How a nanobody meets the helical face of a DUF465 protein

The surface to picture is a strongly charged one: helices lined with lysines, arginines and glutamates, with small nonpolar patches between them. It belongs to a DUF465 domain-containing protein from Enterococcus, and the binder that covers it is a nanobody. Every structure here is computed, and every verdict on binding comes from a model's estimate of the interface, not from a measurement.

The target sequence: MTTEFEVKMKQLHDKYGNLTLEERKAMRECLRKRYPLTFRRTESLKHDIVRLEAKRTQLELDGKHETDLSEVEKKVLEKKEAFLKLLVEVKKKEERR

The starting nanobody, numbered straight along the chain: QVQLVESGGGLVQPGGSLRLSCVASGFTSDDYSINWFRQAPGKEREFVAGVLSSVDYTYYADSVKGRFTVSRDDAKNTVYLQMNSLKPEDTGVYYCKRRDFGRGLALWGQGTQVTVSS

In silico complex, binder last:
């Protein structure tokens, strides 16, 4: 059964687009070299997303903490959206150069 | 048609090293996670280390930081767990789990046994 979390995650990717793995690598280098403040923010969001996803997976495995699982899933989606918005913003700036 | 297979487990002495492999086939998403978990006899499965592909970022449980390293070989669709300075408390069955975000697809491997004993 597709969960509400997976539906919302798909909606984020539909809204903000999907970069391929190679495009993400290029974007990271662009951020590192040309947008250092945005680079720090995106690296901080990556750290948060990874930690939250690990926690989400542990809660899913335990099966006992539905409210805690829902709260963690909400935070993952929020952090992912913030991350994707920053990438789209930089992509638009680079396309206008 | 989708598969996720761990390998590389075995019996080693304390202080030894092993490299586990997690090979994925049939998966098509560029936005996924691979997480390693382990389970000792009589204990709950616990997180060890992981990577998110979309951000190419790795994360480790405190108990393994500095000793374990996650790496990827995209050409082989493989994620590795390099385990150095192994201790008896690292003994357990190691599982990789892959989740393809936005596709409703998550799968565990069957596990590979790691035993650290003198």
């Amino acid at each position: 059964m597709t969960t509400e979390f997976e539906v919302k995650m798909k909606q984020l990717h539909d809204k903000y687009g999907n970069l391929t793995l190679e495009e993400r690598k290029a974007m990271r280098e662009c951020l590192r070299k040309r947008y250092p403040l945005t680079f720090r923010r995106t690296e901080s969001l990556k750290h948060d997303i990874v930690r939250l996803e690990a926690k989400r997976t542990q809660l899913e495995l335990d099966g006992k903490h539905e409210t805690d699982l829902s709260e963690v899933e909400k935070k993952v989606l929020e952090k992912k959206e913030a991350f994707l918005k920053l990438l789209v913003e930089v992509k638009k700036k680079e396309e206008r150069r | 048609q989708v598969q996720l297979v761990e390998s590389g487990g075995g019996l080693v002495q304390p202080g030894g090293s092993l490299r586990l492999s997690c090979v994925a086939s049939g998966f098509t998403s560029d936005d996924y996670s691979i997480n390693w978990f382990r389970q000792a006899p009589g204990k709950e499965r616990e997180f060890v280390a992981g990577v998110l592909s979309s951000v190419d970022y790795t994360y480790y449980a405190d108990s393994v930081k500095g000793r374990f390293t996650v790496s990827r070989d995209d050409a082989k669709n493989t994620v590795y767990l390099q385990m150095n300075s192994l201790k008896p408390e690292d003994t357990g069955v190691y599982y990789c789990k892959r989740r393809d975000f936005g596709r409703g697809l998550a799968l565990w491997g069957q596990g590979t046994q790691v035993t650290v004993s003198s």

In the starting model, CDR1 reaches Arg24, His13 and Lys80 of the target through the binder's Asp30 and Asp31. CDR2 lies over Lys46, Ile49, Val50 and Phe83. CDR3 brings Lys97 and Arg99 to the target's Glu6 and Glu60, and Phe101 to its Phe5 and Met9. Framework residues Phe37, Arg45, Phe47 and Trp108 cover Ala54, Thr57 and Leu61. Each design below carries one or more mutations and is compared with the parent, the best design so far.

1. The first design carries Tyr57Val in CDR2 and Phe101Val in CDR3. In the parent, Tyr57 packs against Lys46, His47 and Val50 and hydrogen-bonds to His47, while Phe101 rests on Phe5 and Met9. The Tyr57Val, Phe101Val form of the binder is predicted to grip the target less tightly, so the parent stays. Its modelled pose is too uncertain to read new contacts. One possible cause is the loss of aromatic bulk at 101, but the two mutations are not separated.

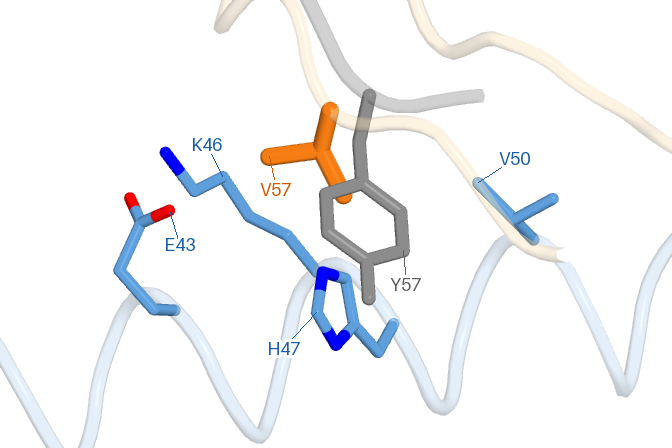
Close-up of Tyr57Val near target residues Glu43, Lys46, His47 and Val50, with the old side chain gray, the new one orange and the target's residues blue. The close-ups each come from a single predicted structure, whose polar contacts are dashed; a bond that most other predictions lack is treated as absent in the text.

2. Next come Val55Ile in CDR2 and Gly104His in CDR3. Val55 packs on Lys46 and Phe83; Gly104 only brushes Glu6. It is the Val55Ile, Gly104His variant whose binding is assessed here, and that binding is predicted to be weaker than the parent's. The parent is kept. Again the model does not settle on a trustworthy pose, and the parent's contacts alone don't explain the result.

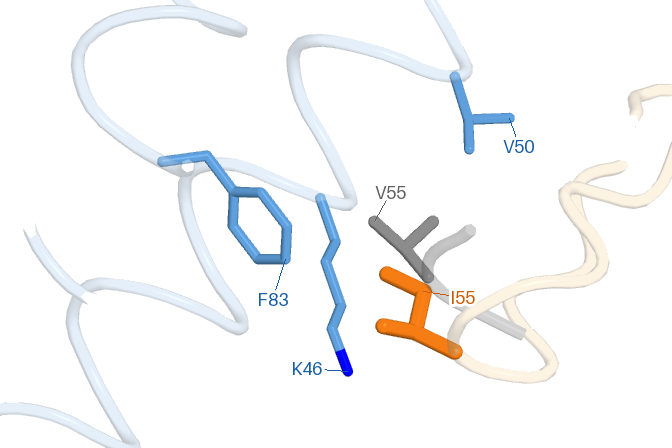
Close-up of Val55Ile, laid onto the earlier design's pose, near target residues Lys46, Val50 and Phe83.

3. This design combines Val55Arg with three CDR3 mutations: Asp100Glu, Phe101Val and Gly102Asp. Val55 covers Lys46 and Phe83, and Phe101 covers Phe5 and Met9. Gly102 lies at the edge of Lys10, and Asp100 has no steady contact. For this four-mutation variant, the predicted affinity declines, and the parent stands. No new contact can be assigned with confidence. Arg55 would probably bring positive charge towards Lys46, which is one plausible cost among four changes.

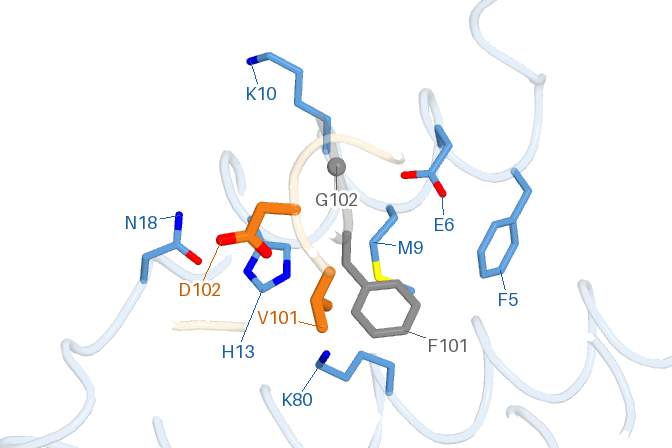
Close-up of Phe101Val and Gly102Asp, laid onto the earlier design's pose, near target residues Phe5, Met9, Lys10 and His13.

4. Here Tyr57Trp is paired with Phe101Leu. Tyr57 has its packing on Lys46, His47 and Val50 and its hydrogen bond to His47; Phe101 has its packing on Phe5 and Met9. The Tyr57Trp, Phe101Leu change seems to hurt, according to the prediction, and the parent remains. The new contacts are unresolved. Leucine is nonpolar but lacks phenylalanine's ring, which may matter at 101, though Trp57 could equally be involved.

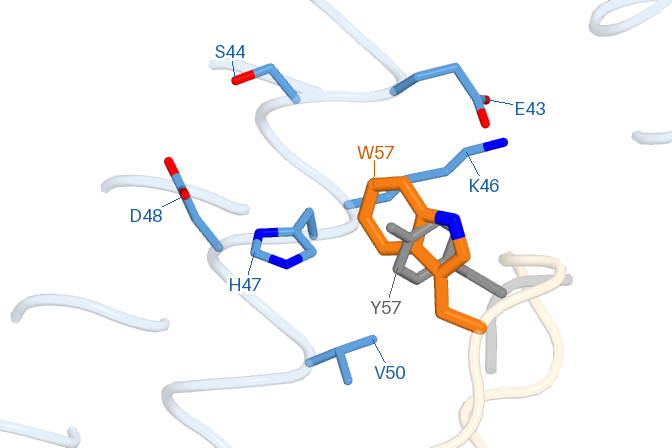
Close-up of Tyr57Trp near target residues Lys46, His47, Asp48 and Val50.

5. Both mutations now sit in CDR3: Phe101Leu and Gly104Glu. Phe101 packs on Phe5 and Met9, and Gly104 grazes Glu6. The Phe101Leu, Gly104Glu form is predicted to hold the target less tightly, and the parent is unchanged. The model gives no dependable view of the new side chains. A likely problem is that Glu104 places a negative charge near the target's own Glu6, but the leucine arrives with it.

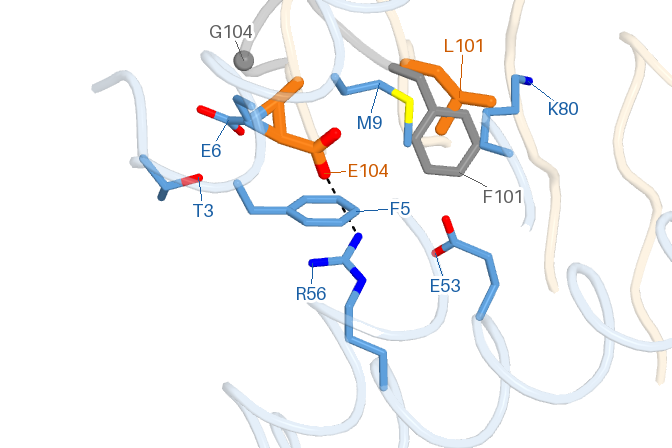
Close-up of Gly104Glu and Phe101Leu near target residues Phe5, Glu6, Met9 and Arg56.

6. Four mutations span two loops: Asp30Ser and Asp31Thr in CDR1, Ser54Tyr and Val55Trp in CDR2. Asp30 hydrogen-bonds to Arg24 through its backbone. Asp31 packs on and hydrogen-bonds to His13, and forms a salt bridge with Lys80. Ser54 lies just within reach of Arg24 and Lys80, and Val55 packs on Lys46 and Phe83. It is this combined variant whose binding is in question, and it is predicted to be weaker than the parent's. The parent carries on. The new pose is unclear, but Thr31 cannot supply the charge for the Lys80 salt bridge, a probable part of the loss.

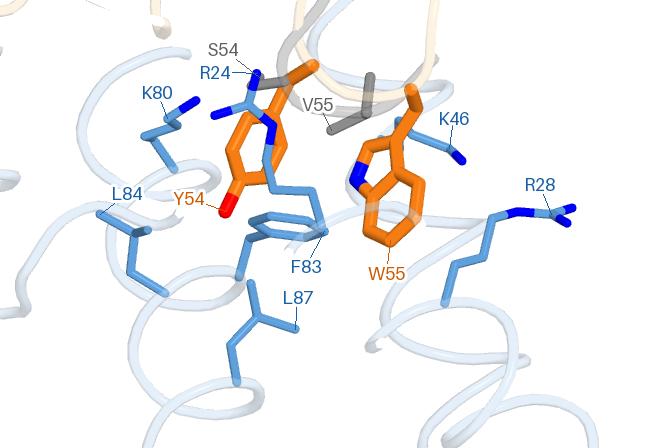
Close-up of Val55Trp and Ser54Tyr near target residues Arg24, Lys46, Lys80 and Phe83.

7. CDR1 changes again, with Asp30Asn and Asp31Leu, alongside Leu52Lys in CDR2. Asp30 and Asp31 have the contacts just described with Arg24, His13 and Lys80; Leu52 packs on Ile49, Val50 and Glu53. For this triple variant, the predicted affinity declines, leaving the parent in place. The replacement contacts cannot be read reliably. Together the mutations remove negative charge and add positive charge opposite a target surface that holds Arg24 and Lys80, which is a likely reason.

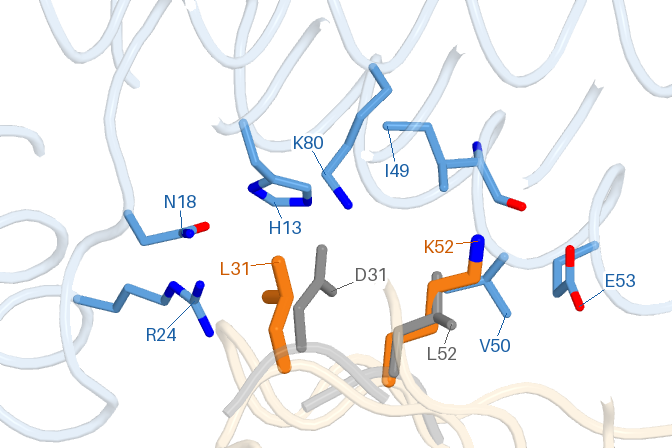
Close-up of Leu52Lys and Asp31Leu, laid onto the earlier design's pose, near target residues His13, Arg24, Glu53 and Lys80.

8. The mutations are Leu52Asp in CDR2 and Ala106Val in CDR3. Leu52 packs on Ile49, Val50 and Glu53, whereas Ala106 has no steady contact. The Leu52Asp, Ala106Val change seems to help, and by a large margin in the prediction; this design becomes the parent. Asp52 forms a salt bridge with Lys80 while still packing on Glu53, despite their like charges. Asp31 switches its salt bridge from Lys80 to Arg24, and Arg99 loses the one with Glu60. Val106 merely brushes Glu6. The new Asp52 to Lys80 pairing is the likeliest source of the gain, though Val106 is not tested apart.

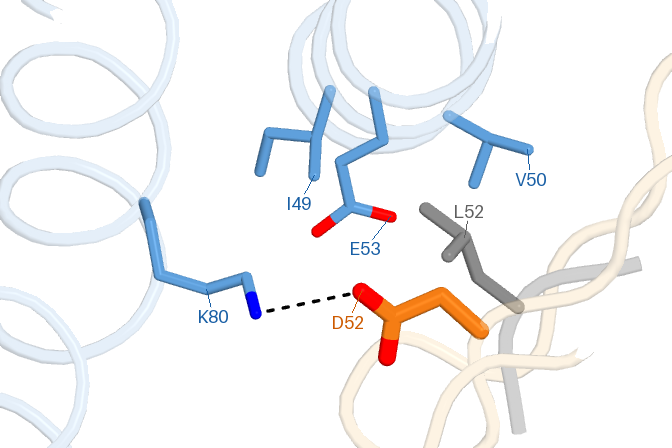
Close-up of Leu52Asp near target residues Ile49, Val50, Glu53 and Lys80.

9. On the new parent, Tyr57Gly joins Asp100Glu and Gly102Asp. Tyr57 packs on Lys46, His47 and Val50, Gly102 skims Lys10, and Asp100 touches nothing steadily. The Tyr57Gly, Asp100Glu, Gly102Asp form is predicted to grip the target more tightly, and it becomes the parent. Gly57 keeps only a light touch on Lys46 and Val50. Asp102 comes near Lys10, His13 and Asp14, while Glu100 remains without steady contact. Elsewhere, Asp30 gains a hydrogen bond to the backbone of Leu21, and Asp56 gains a salt bridge with Arg28. The added negative charge near Lys10 may help, but no single mutation can claim the gain.

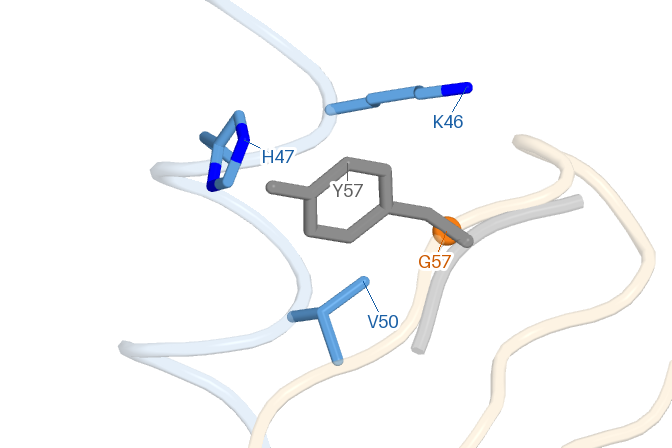
Close-up of Tyr57Gly near target residues Lys46, His47 and Val50.

10. This design brings Thr28Ile and Asp31Ser in CDR1, Val55Ile in CDR2 and Gly104Leu in CDR3. Thr28 has no steady contact. Asp31 engages His13 and has its salt bridge with Arg24; Val55 packs on Lys46, Ile49 and Phe83; Gly104 grazes Glu6. It is this four-mutation variant that is assessed, and its binding is predicted to be stronger than the parent's. It takes over as the parent. Ser31 hydrogen-bonds to Arg24, Ile55 packs on Ile49 and Phe83, and Ile28 still touches nothing steadily. Leu104 now packs on Thr2, Glu6 and Lys10. That larger nonpolar side chain is a plausible contributor, not a proven one.

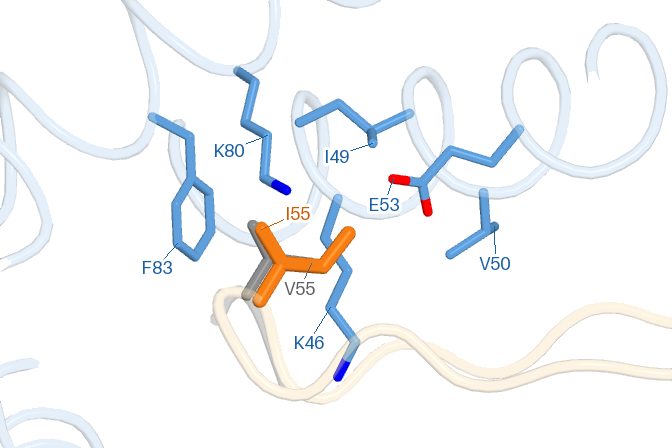
Close-up of Val55Ile near target residues Lys46, Ile49, Lys80 and Phe83.

11. Two CDR2 mutations follow, Ser54Asn and Asp56Arg. Ser54 hydrogen-bonds to Lys80, and Asp56 hydrogen-bonds to Lys46 through its backbone. For the Ser54Asn, Asp56Arg variant, the predicted affinity declines, so the parent holds. Asn54 packs on Lys80 without the hydrogen bond. Arg56 keeps the backbone bond but packs on Arg24 and Lys25, where like charges probably repel.

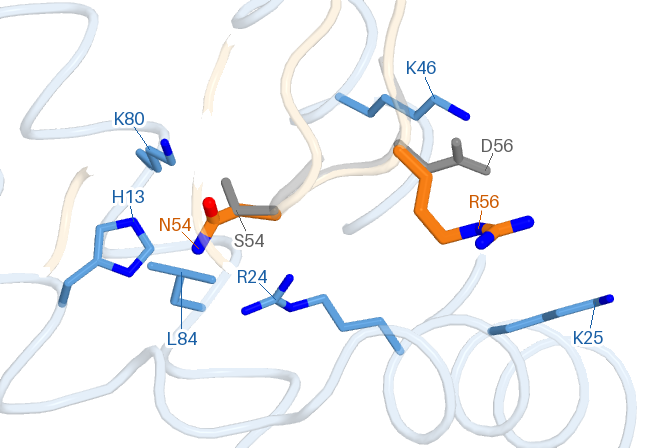
Close-up of Ser54Asn and Asp56Arg near target residues Arg24, Lys25, Lys46 and Lys80.

12. Ile55Arg and Asp56Gly in CDR2 are joined by Phe101Val in CDR3. Ile55 packs on Ile49 and Phe83, Asp56 has its backbone bond to Lys46, and Phe101 packs on Met9 and His13. This triple change seems to hurt badly, by the model's estimate, and the parent is retained. The whole binder settles in a different pose. Arg55 and Gly56 have no steady contact, while Val101 lands on Ile49 and Val50 and makes a backbone hydrogen bond to Lys80. Replacing a nonpolar side chain with a charged one at 55 may contribute, but the shifted pose blurs any residue-by-residue account.

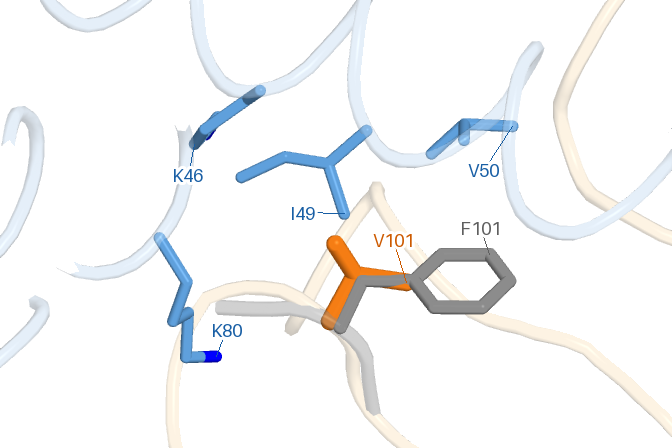
Close-up of Phe101Val, with the old binder laid onto the new pose, near target residues Lys46, Ile49, Val50 and Lys80.

13. Asp30Thr in CDR1 comes with Ser54Gly in CDR2. Asp30 packs on Thr20 and Leu21, its side chain hydrogen-bonds to the backbone of Leu21, and its own backbone bonds to Arg24. Ser54 hydrogen-bonds to Lys80. The Asp30Thr, Ser54Gly form is predicted to grip the target far less tightly, and the parent stays. Thr30 keeps Leu21 packing and the backbone bond to Arg24, but not the side-chain bond. Gly54 only skims Arg24, Phe83 and Leu84. Losing two side-chain hydrogen bonds is the likely reason.

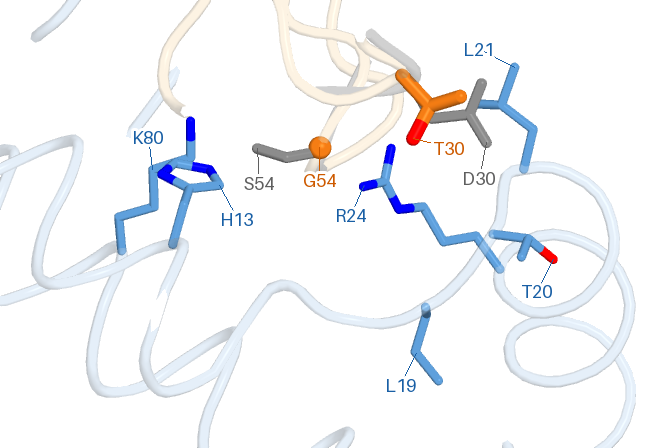
Close-up of Asp30Thr and Ser54Gly near target residues Thr20, Leu21, Arg24 and Lys80.

14. Four mutations are made: Asp30Ile, Asp52Leu, Asp102Tyr and Leu104Gly. Asp30 holds Thr20, Leu21 and Arg24; Asp52 has its salt bridge with Lys80; Asp102 lies near Lys10, His13 and Asp14; Leu104 packs on Thr2, Glu6 and Lys10. The variant's binding is predicted to be much weaker than the parent's, which is therefore kept. Ile30 packs on Asn18 instead, Leu52 barely meets Ile49 and Glu53, and Gly104 has only faint contacts. Tyr102 does gain packing on Lys10, His13 and Asn18, plus a hydrogen bond to Asn18. Losing the charge pairing with Lys80 probably outweighs that, though the mutations are not separated.

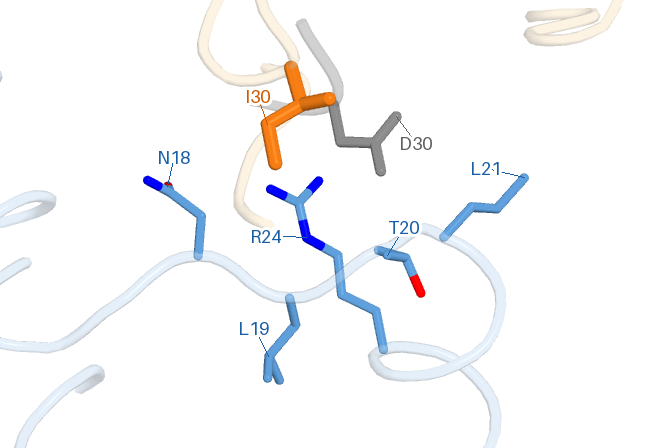
Close-up of Asp30Ile near target residues Asn18, Thr20, Leu21 and Arg24.

15. All three mutations are in CDR2: Ser54Leu, Ile55Phe and Tyr59Val. Ser54 hydrogen-bonds to Lys80, Ile55 packs on Ile49 and Phe83, and Tyr59 packs on Val50, Glu53 and Ala54. For this variant, the predicted affinity declines sharply, and the parent stays. Phe55 spreads over many residues, among them Met27, Leu31, Lys46 and Phe83. Leu54 packs on Arg24 and Phe83, and Val59 on Val50 and Arg51. More contact does not mean better predicted binding here. Leu54 cannot replace the polar bond to Lys80, which may be part of the cost.

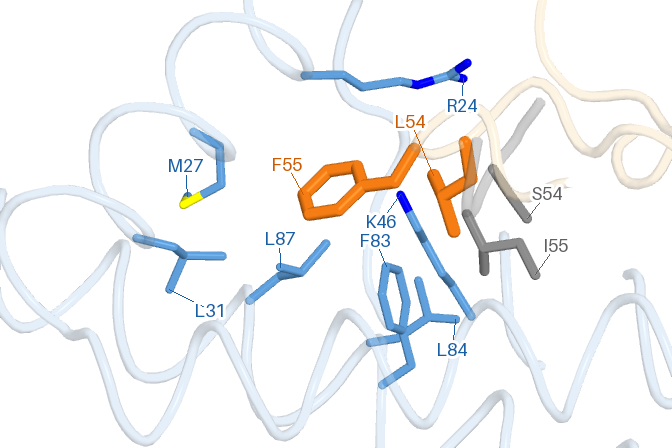
Close-up of Ile55Phe and Ser54Leu near target residues Arg24, Met27, Lys46 and Phe83.

16. This design has Asp30Glu, Gly57Gln, Arg99Tyr and Asp102Gln. Asp30 holds Thr20, Leu21 and Arg24; Gly57 lightly touches Lys46 and Val50; Arg99 forms salt bridges with Glu6 and Glu60; Asp102 sits near Lys10, His13 and Asp14. The four-mutation change seems to hurt, again as a prediction, and the parent is not replaced. Glu30 keeps its hydrogen bonds but loses Thr20. Gln57 packs on Val50, and Gln102 gains hydrogen bonds to Asp14 and the backbone of His13. Tyr99 packs on Glu6 and Met9, but has no positive charge to pair with the glutamates, the likeliest loss.

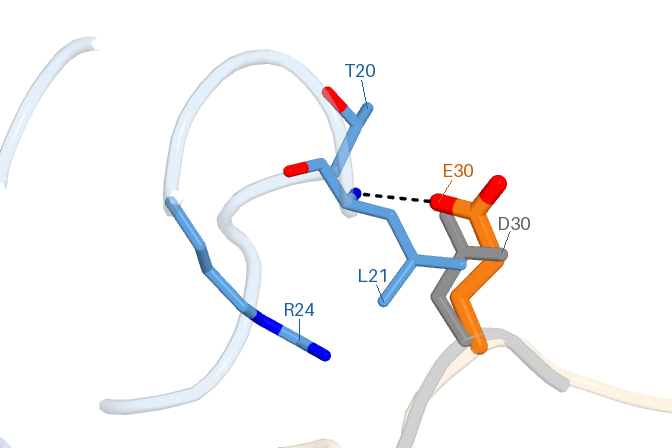
Close-up of Asp30Glu near target residues Thr20, Leu21 and Arg24.

The best design overall is the tenth, predicted to bind far better than the starting nanobody. Its sequence: QVQLVESGGGLVQPGGSLRLSCVASGFISDSYSINWFRQAPGKEREFVAGVDSSIDGTYYADSVKGRFTVSRDDAKNTVYLQMNSLKPEDTGVYYCKRREFDRLLVLWGQGTQVTVSS

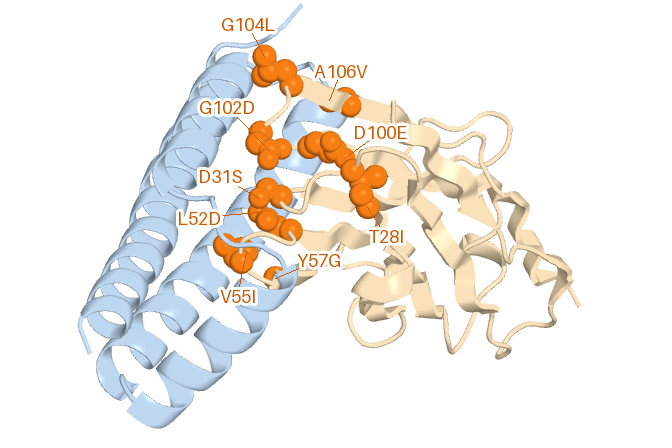
The whole final complex, with the target pale blue, the binder pale orange and the side chains that differ from the start shown as orange spheres.

So what does this target want from a binder? The predictions favor matching its charges first. Position 52 suits a short acidic side chain that pairs with Lys80: aspartate arrives with the largest gain, and designs with lysine or a return to leucine fare worse. Position 30 also favors aspartate, beside Leu21 and Arg24; every replacement tried comes in a weaker design. Arg99 is worth keeping opposite Glu6 and Glu60. At 54, small polar serine, bonded to Lys80, is the safest choice.

Nonpolar contacts need the right size. Position 55 favors valine or isoleucine against Phe83; arginine, tryptophan and phenylalanine all appear in weaker designs. Phe101 is best left aromatic, since valine and leucine never accompany a gain. Leucine at 104 looks useful, whereas histidine, glutamate and glycine look less so. Position 57 needs no large side chain, as glycine sits in the best design.

Avoid positive charge near Arg24, Lys25 and Lys46, and don't chase contact for its own sake. Most of these mutations came in groups, so each lesson about a single position is a lead to test alone, not a settled rule.